Side-chain replacements in a minibinder against a Clostridium HAD-superfamily hydrolase

The target was a HAD-superfamily hydrolase from Clostridium. Its site consisted of largely polar loops flanked by helices bearing both charged and hydrophobic side chains, and the binder was a 75-residue design with three helices.

Target sequence: MGNIKGLLIDSGRVLNFAATGDWSYSPNFFKIVSKDKFNNISKDKRDEAFRKAWSYINSITLMQTIEEEWKHFLEFFIIIKNELPELEIDDKILKLLTDDFVLNYDKYIFFKDVFEVLPILNQNYKLCLVSDAWPSLRNVYKKAGFYDYFDAIIISSEIGVTKPNEKMYKTAIKSLNLTSNEVIFIDDNPKNCEGALNLGIKSIVLNRNTLSRSYIKYIKKSNLHVVKDMYKLEKLLLKEF

Starting binder sequence: MTKEQLEKAINETAFSLANVISPGPNKSQGAERYQLIREIRDEIEEVLSSSSSSSSSEIDSEIIRRLDKVFKKFR

Computed backbone of the complex, before any changes:
Amino acid sequence: MGNIKGLLIDSGRVLNFAATGDWSYSPNFFKIVSKDKFNNISKDKRDEAFRKAWSYINSITLMQTIEEEWKHFLEFFIIIKNELPELEIDDKILKLLTDDFVLNYDKYIFFKDVFEVLPILNQNYKLCLVSDAWPSLRNVYKKAGFYDYFDAIIISSEIGVTKPNEKMYKTAIKSLNLTSNEVIFIDDNPKNCEGALNLGIKSIVLNRNTLSRSYIKYIKKSNLHVVKDMYKLEKLLLKEF
Amino acid sequence: MTKEQLEKAINETAFSLANVISPGPNKSQGAERYQLIREIRDEIEEVLSSSSSSSSSEIDSEIIRRLDKVFKKFR
Repeated sequence: MGNIKGLLIDSGRVLNFAATGDWSYSPNFFKIVSKDKFNNISKDKRDEAFRKAWSYINSITLMQTIEEEWKHFLEFFIIIKNELPELEIDDKILKLLTDDFVLNYDKYIFFKDVFEVLPILNQNYKLCLVSDAWPSLRNVYKKAGFYDYFDAIIISSEIGVTKPNEKMYKTAIKSLNLTSNEVIFIDDNPKNCEGALNLGIKSIVLNRNTLSRSYIKYIKKSNLHVVKDMYKLEKLLLKEF
Repeated sequence: MTKEQLEKAINETAFSLANVISPGPNKSQGAERYQLIREIRDEIEEVLSSSSSSSSSEIDSEIIRRLDKVFKKFR
């Protein structure tokens, strides 16, 4: 066990994944918008429309409430409407798309091992979620039944920076009332783990994608521990920390 | 196994790889990141369409080689 008392854990691709397989599409997107109309638009035109819409979202540094998130994603879909008139998106469809993207808390599916391992980790550690995300993430965790396992949840849009900015890690540690040498940071992105290491925080890469793990080995990124899932994470924590 | 499952797997792989290789601060859906995800998807699909008789390890190695060349353009 050593002196580790808390875990700072990433959300996306570590604990859950987009229900559609694509983080750009909410679960009911193709029930609201005609898939045939969408597929008849050239791939380049569709990709440019989404690129512009995401550029708008990325220009927004703070989203502190679900209401703010909803209003900004309404603008996201207004951009899609204007760029892809073939979809015939009207005001009713704009609301449906925005509701589905922001308020459909089934948008992320949790990995099976999380159901087994997260409760065990909660018995042994304080847990803090540390995610580049928007406020609706809390309601995803509430609906899935995982919210109460976390002593704190740090969401990038609520504090105005993203990982690997030091404020993300320092806010998380402070929220647990711990020190940097008492926590381990867990993320699928080695750059976020390196950001934690630069602050003296122990880190583990948890990356579920076999090709991504192969690429990490190819570039020889680091002395970081790399595990493929929550079972391997638990085993590593017991034996080395 | 299904076309939908394969498309899902390709999407998840492209998002994961874009996340790993992005040169700057991690932004989940940034404009440059969306372009990178698209290019990764295209490279994976190209290798898969041309590699029907290849082993999975040969496919992975070829994807990594192509993606490393593409990623140099972003860094």

All structures and binding effects here, however plausible, were computed rather than measured. Each trial started from the best design so far, and replacements always refer to the binder.

Trial 1 was T13S/A31G. Binder T13 hydrogen-bonded to target N209 and touched L211, while binder A31 rested against target R51 and S55. Predicted affinity increased, and both replacements were kept. The serine retained the hydrogen bond, and the glycine only grazed target R51. Smaller side chains may have let the helices settle more comfortably, though neither was tested alone.

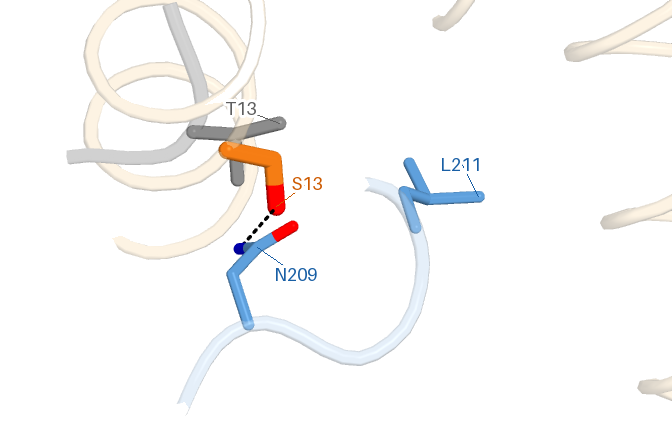
T13S beside target N209 and L211, with the old side chain in gray, the new one in orange and target residues in blue. Dashes in these pictures mark polar contacts in a single prediction; a bond that most other predictions lack is treated as absent in the text.

Trial 2 was S16G/K27N. Binder S16 hydrogen-bonded to target S212 and touched N209, and binder K27 reached target N58, D132, W134 and S156. The pair was predicted to diminish binding and was dropped. The glycine made only glancing contact, and the asparagine lay against target W23 and W54. Losing the serine hydroxyl, or loosening the first helix with glycine, could have contributed.

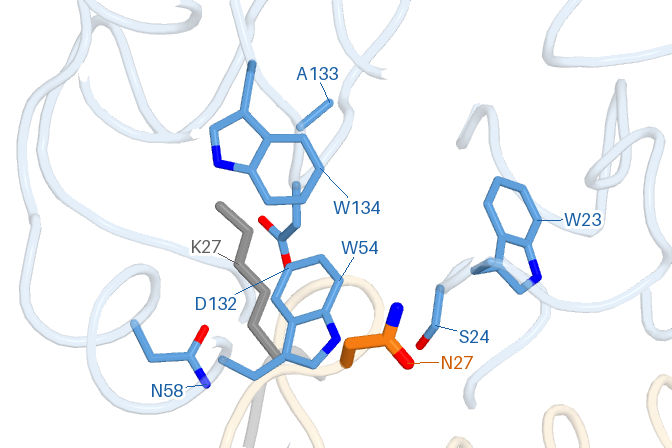
K27N with target W23, W54, N58, D132 and W134.

Trial 3 made V20Y/K27L. Binder V20 sat among target P190, Y215 and I216, and binder K27 had the same partners as before. Predicted affinity decreased, so neither was kept. The tyrosine gained a backbone hydrogen bond to target K191 but lost P190 and I216, while the leucine met target W23 and W134. The ring may have been too bulky for a spot that accommodated valine.

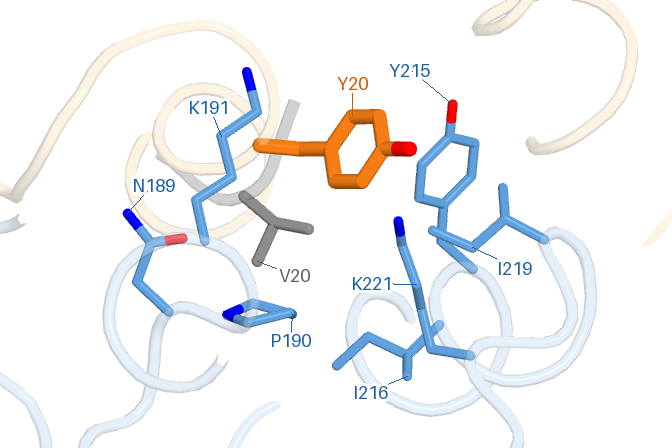
V20Y with target P190, K191, Y215 and I216.

Trial 4 combined L17Q/V20M/N26T. Binder L17 lay against target L211, S212 and Y215, binder V20 occupied the adjoining patch, and binder N26 hydrogen-bonded to target N189. Predicted affinity decreased sharply, and the set was discarded. The variant could not be placed reliably on the target, leaving no contacts to interpret. Putting polar glutamine against a hydrophobic surface was one possible cause.

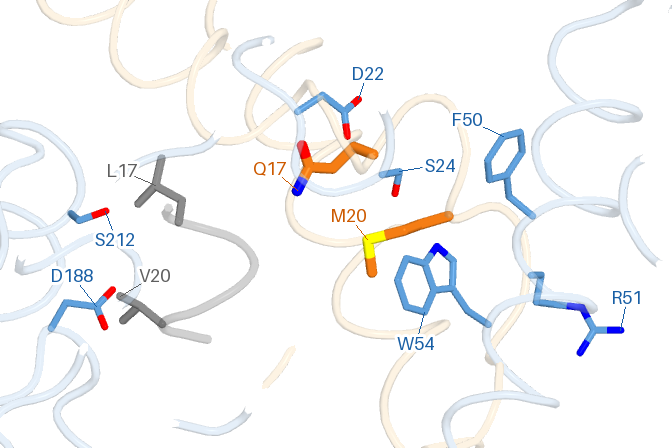
V20M and L17Q laid onto the earlier design's pose, with target residues including D22, W54, D188 and S212.

Trial 5, P25S/E32D, changed a proline that brushed target T162 and a glutamate with no steady partner. Predicted affinity was essentially unchanged, and the best design so far stood. Neither new residue held a target contact, consistent with both positions being peripheral.

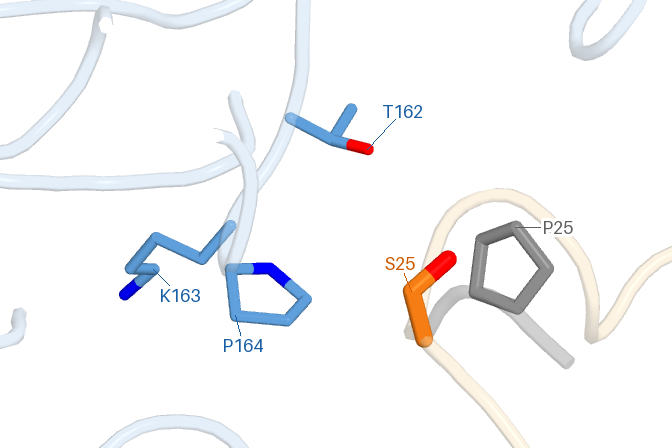
P25S near target T162, K163 and P164.

Trial 6 was F15Y/R38Q. Binder F15 touched target D22, and binder R38 formed salt bridges with target D44 and D47. These replacements were predicted to boost binding and were carried forward. The tyrosine lay against target D22 and W23 and hydrogen-bonded to D22 and S24, while the glutamine rested on target D47. A hydroxyl on the ring plausibly suited this polar loop, although its effect was not separated from that of the glutamine.

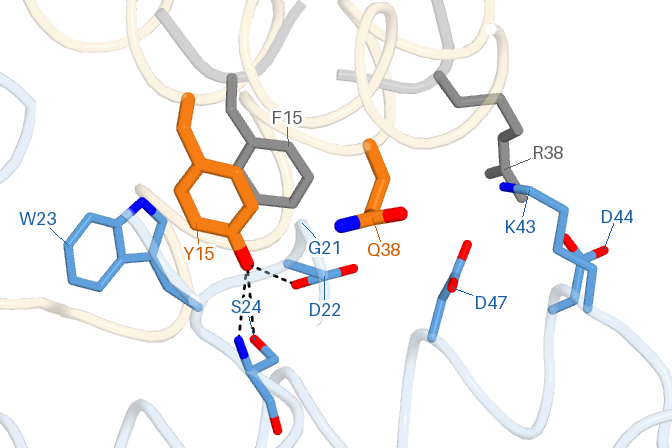
F15Y and R38Q with target D22, W23, S24, D44 and D47.

Trial 7 tested E12I/P23Q. Binder E12 skimmed target F17, G21 and N209, and binder P23 had no stable contact. A decrease in predicted affinity followed, and the pair was set aside. The isoleucine settled on target G21, and the glutamine just reached target K191. Binder N19 lost its backbone hydrogen bond to that lysine, perhaps because removing proline altered the nearby loop.

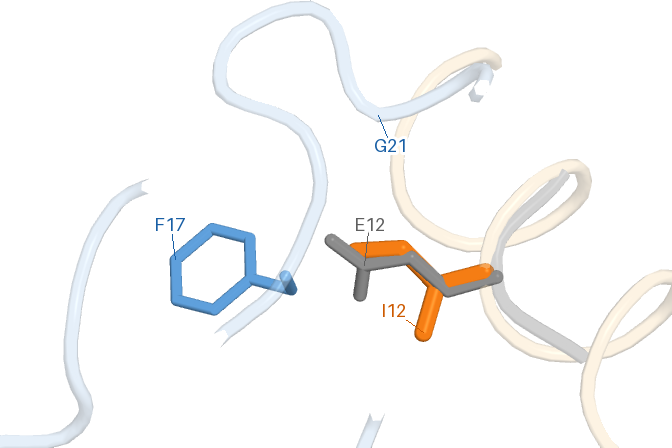
E12I beside target F17 and G21.

Trial 8 was L17F/D68G. Binder L17 contacted target L211 and S212, while binder D68 lightly touched target Y215 and I219. Predicted affinity decreased, and neither was retained. The phenylalanine leaned on target L211 and Y215, the glycine had no steady contact, and binder I64 lost target I219. Either the larger ring or a glycine in the third helix could have disturbed the fit.

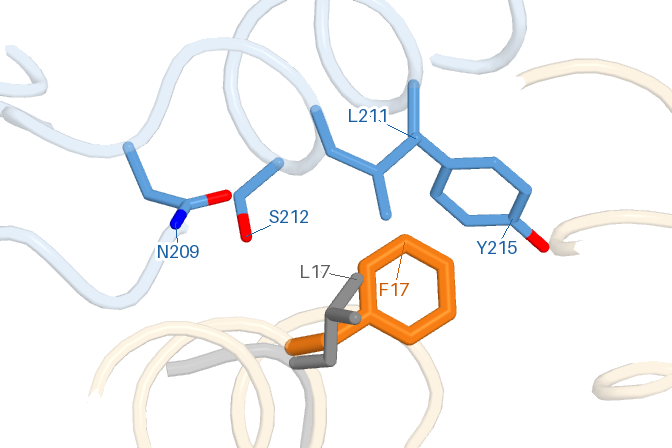
L17F with target N209, L211, S212 and Y215.

Trial 9 introduced N11S/K27P/K73S. Binder N11 touched target D22, and neither lysine had a steady target contact in the best design so far. The trio was predicted to boost binding and was adopted. Binder S11 hydrogen-bonded to the backbone of target G21, while the other two remained without partners. That bond may have helped, as may a loop stiffened by proline.

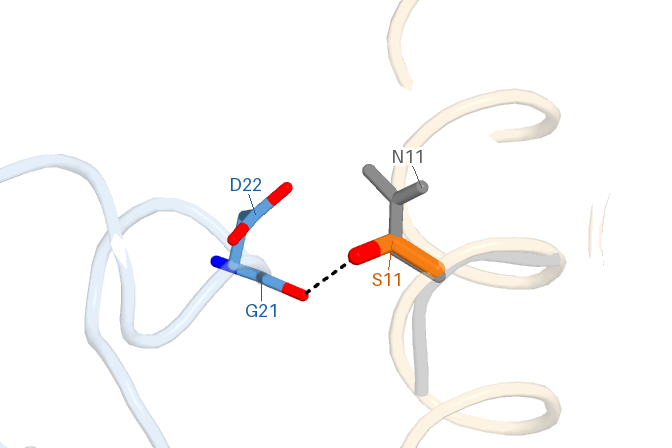
N11S beside target G21 and D22.

Trial 10 was Q29K/G31S. Binder Q29 had no lasting contact, and binder G31 grazed target R51, W54 and S55. Predicted affinity decreased, and the variant was dropped. The lysine reached target N58 and T162, and the serine pressed against target R51. These added contacts did not explain the decline.

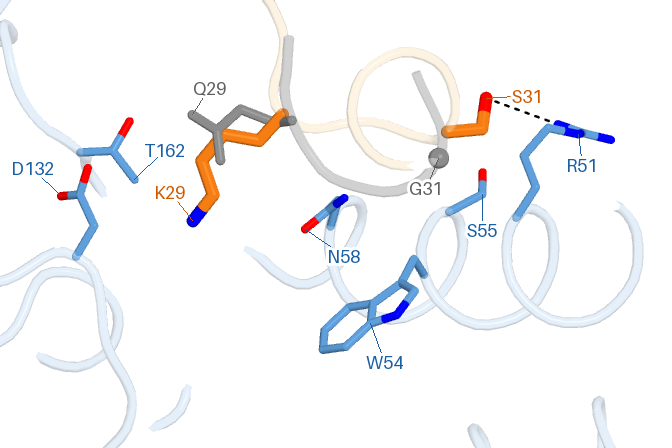
Q29K and G31S with target R51, W54, S55, N58 and T162.

Trial 11, G31N/Q38K, replaced the same glycine and the glutamine resting on target D47. It was predicted to diminish binding greatly and was not kept. The asparagine hydrogen-bonded to target R51, the lysine scarcely reached target D44, and binder K8, S11 and E12 all lost contacts with target G21. Extra bulk at binder position 31 may have levered the first helix off that loop.

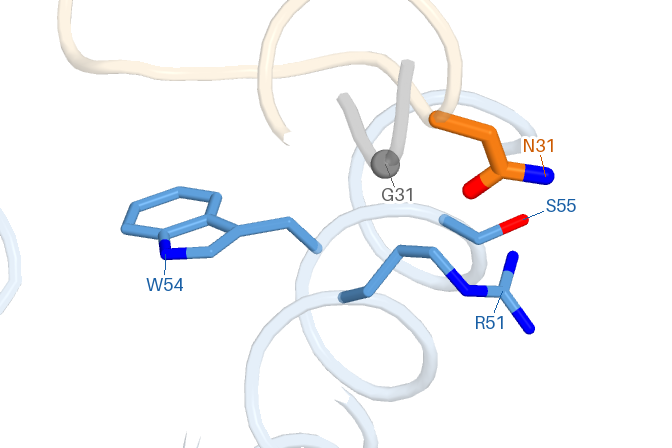
G31N facing target R51, W54 and S55.

Trial 12 made N19D/G31A/F71H. Binder N19 hydrogen-bonded to target D188 and touched N189, binder G31 still skimmed the target helix, and binder F71 had no steady partner. Predicted affinity stayed about the same, so the set was not adopted. The aspartate formed a salt bridge with target R13, the alanine met target R51 and S55, and the histidine brushed target Y215. One polar interaction may have substituted for another, and alanine appeared tolerable, though opposing effects could have cancelled.

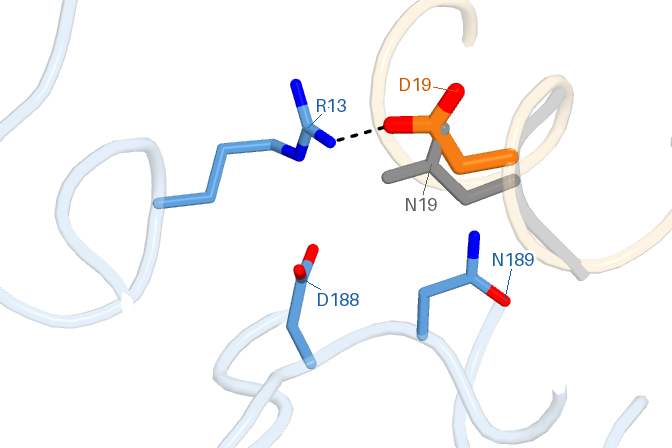
N19D with target R13, D188 and N189.

Trial 13 was E12I/V70K. Binder E12 now lay against target G21, and binder V70 had no stable target contact. Predicted affinity increased substantially, and both were kept. The isoleucine also lay on target G21 and the lysine found no partner, but binder G24 gained a backbone hydrogen bond to target K191, and binder N26 and P27 met target P164. Contacts at the replaced positions did not explain so large a gain. Since E12I had also been part of the unfavorable trial 7, the accompanying replacement or the changed background probably mattered.

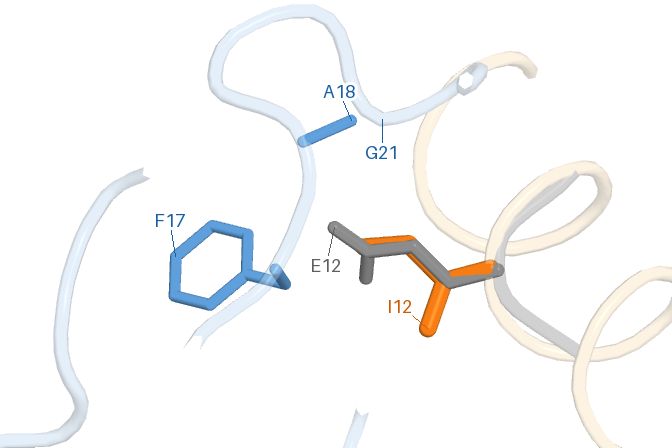
E12I with target F17, A18 and G21.

Trial 14 tested R41K/S61A. Binder R41 formed a salt bridge with target D22, while binder S61 had no regular contact. There was no appreciable change in predicted affinity, and the best design so far remained. Lysine preserved the bridge, suggesting that either positive side chain could serve.

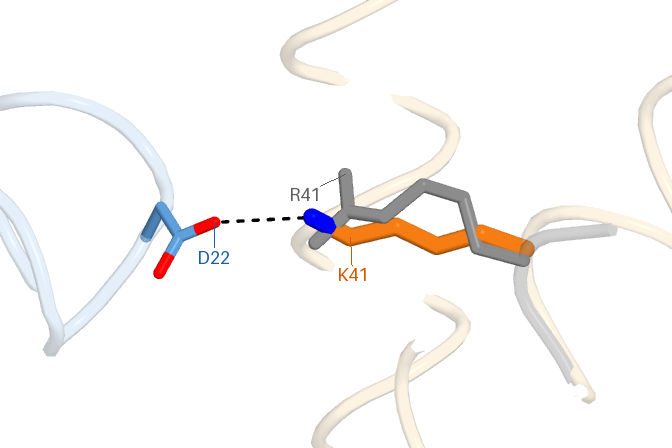
R41K beside target D22.

Trial 15 was I63K/I64T/R75F. Binder I63 touched target L211, binder I64 spanned target L211, S214, Y215 and I219, and binder R75 hydrogen-bonded to the backbone of target I219. The set was predicted to diminish binding severely and was rejected. Neither lysine nor threonine held a contact, and the phenylalanine lay on target Y215. Stripping hydrophobic cover from this target helix was the likely cost.

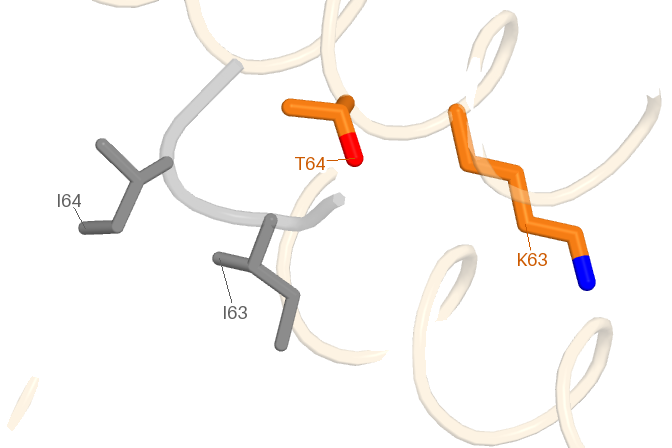
I64T and I63K, with the old binder laid onto the new pose and no target residue close enough to draw.

Trial 16 combined S22I/N26S/G31S. Binder S22 hydrogen-bonded to target K191 through both side chain and backbone, binder N26 touched target P164, and binder G31 grazed target R51, W54 and S55. Predicted affinity decreased, and the set was dropped. The binder shifted, the isoleucine lost contact, and the serines at 26 and 31 only brushed target N58 and R51, respectively. Removing the hydroxyl that held target K191 may have released the loop.

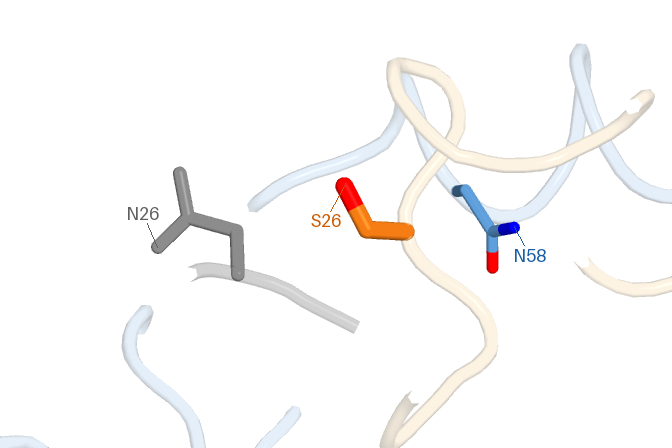
N26S near target N58, with the old binder laid onto the new pose.

The best design overall came from trial 13 and carried N11S/E12I/T13S/F15Y/K27P/A31G/R38Q/V70K/K73S. Its predicted affinity was far above that of the start, and its interface was modelled with confidence.

Final binder sequence: MTKEQLEKAISISAYSLANVISPGPNPSQGGERYQLIQEIRDEIEEVLSSSSSSSSSEIDSEIIRRLDKKFKSFR

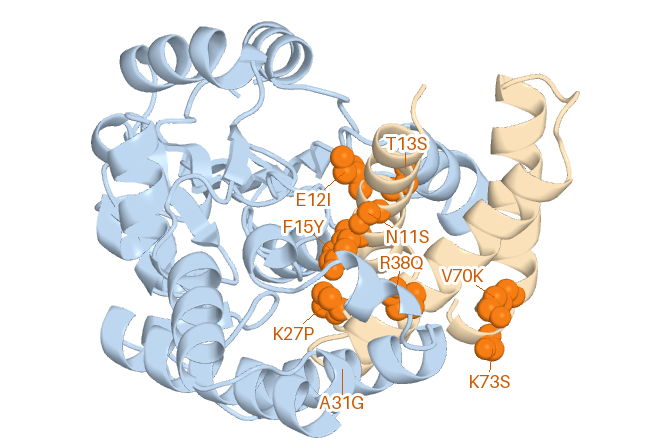
The whole final complex, with the target in pale blue, the binder in pale orange and side chains that differ from the start as orange spheres.

Taken together, the predictions favored hydrophobic cover for target L211, Y215, I216 and I219, supplied by the aliphatic binder residues L17, V20, I21, I63 and I64. Against the target loops they favored hydrogen-bonding side chains: binder S11 and Y15 at the target stretch from G21 to S24, binder S13 and S16 around target N209 and S212, binder N19 at target D188, and binder S22 at target K191. Binder I12 and P27 added nonpolar contact with target G21 and P164, respectively. On the binder's second helix, the favored arrangement had Y34 against target F50 and W54, glycine or perhaps alanine at 31, glutamine at 38, and a positive charge at 41 facing target D22.

The predictions disfavored variants with polar residues at binder positions 17, 63 or 64, aromatic rings at 17 or 20, serine or asparagine at 31, or loss of the serines at 16 and 22. Because replacements always came in groups, each of these single-position preferences remained an inference.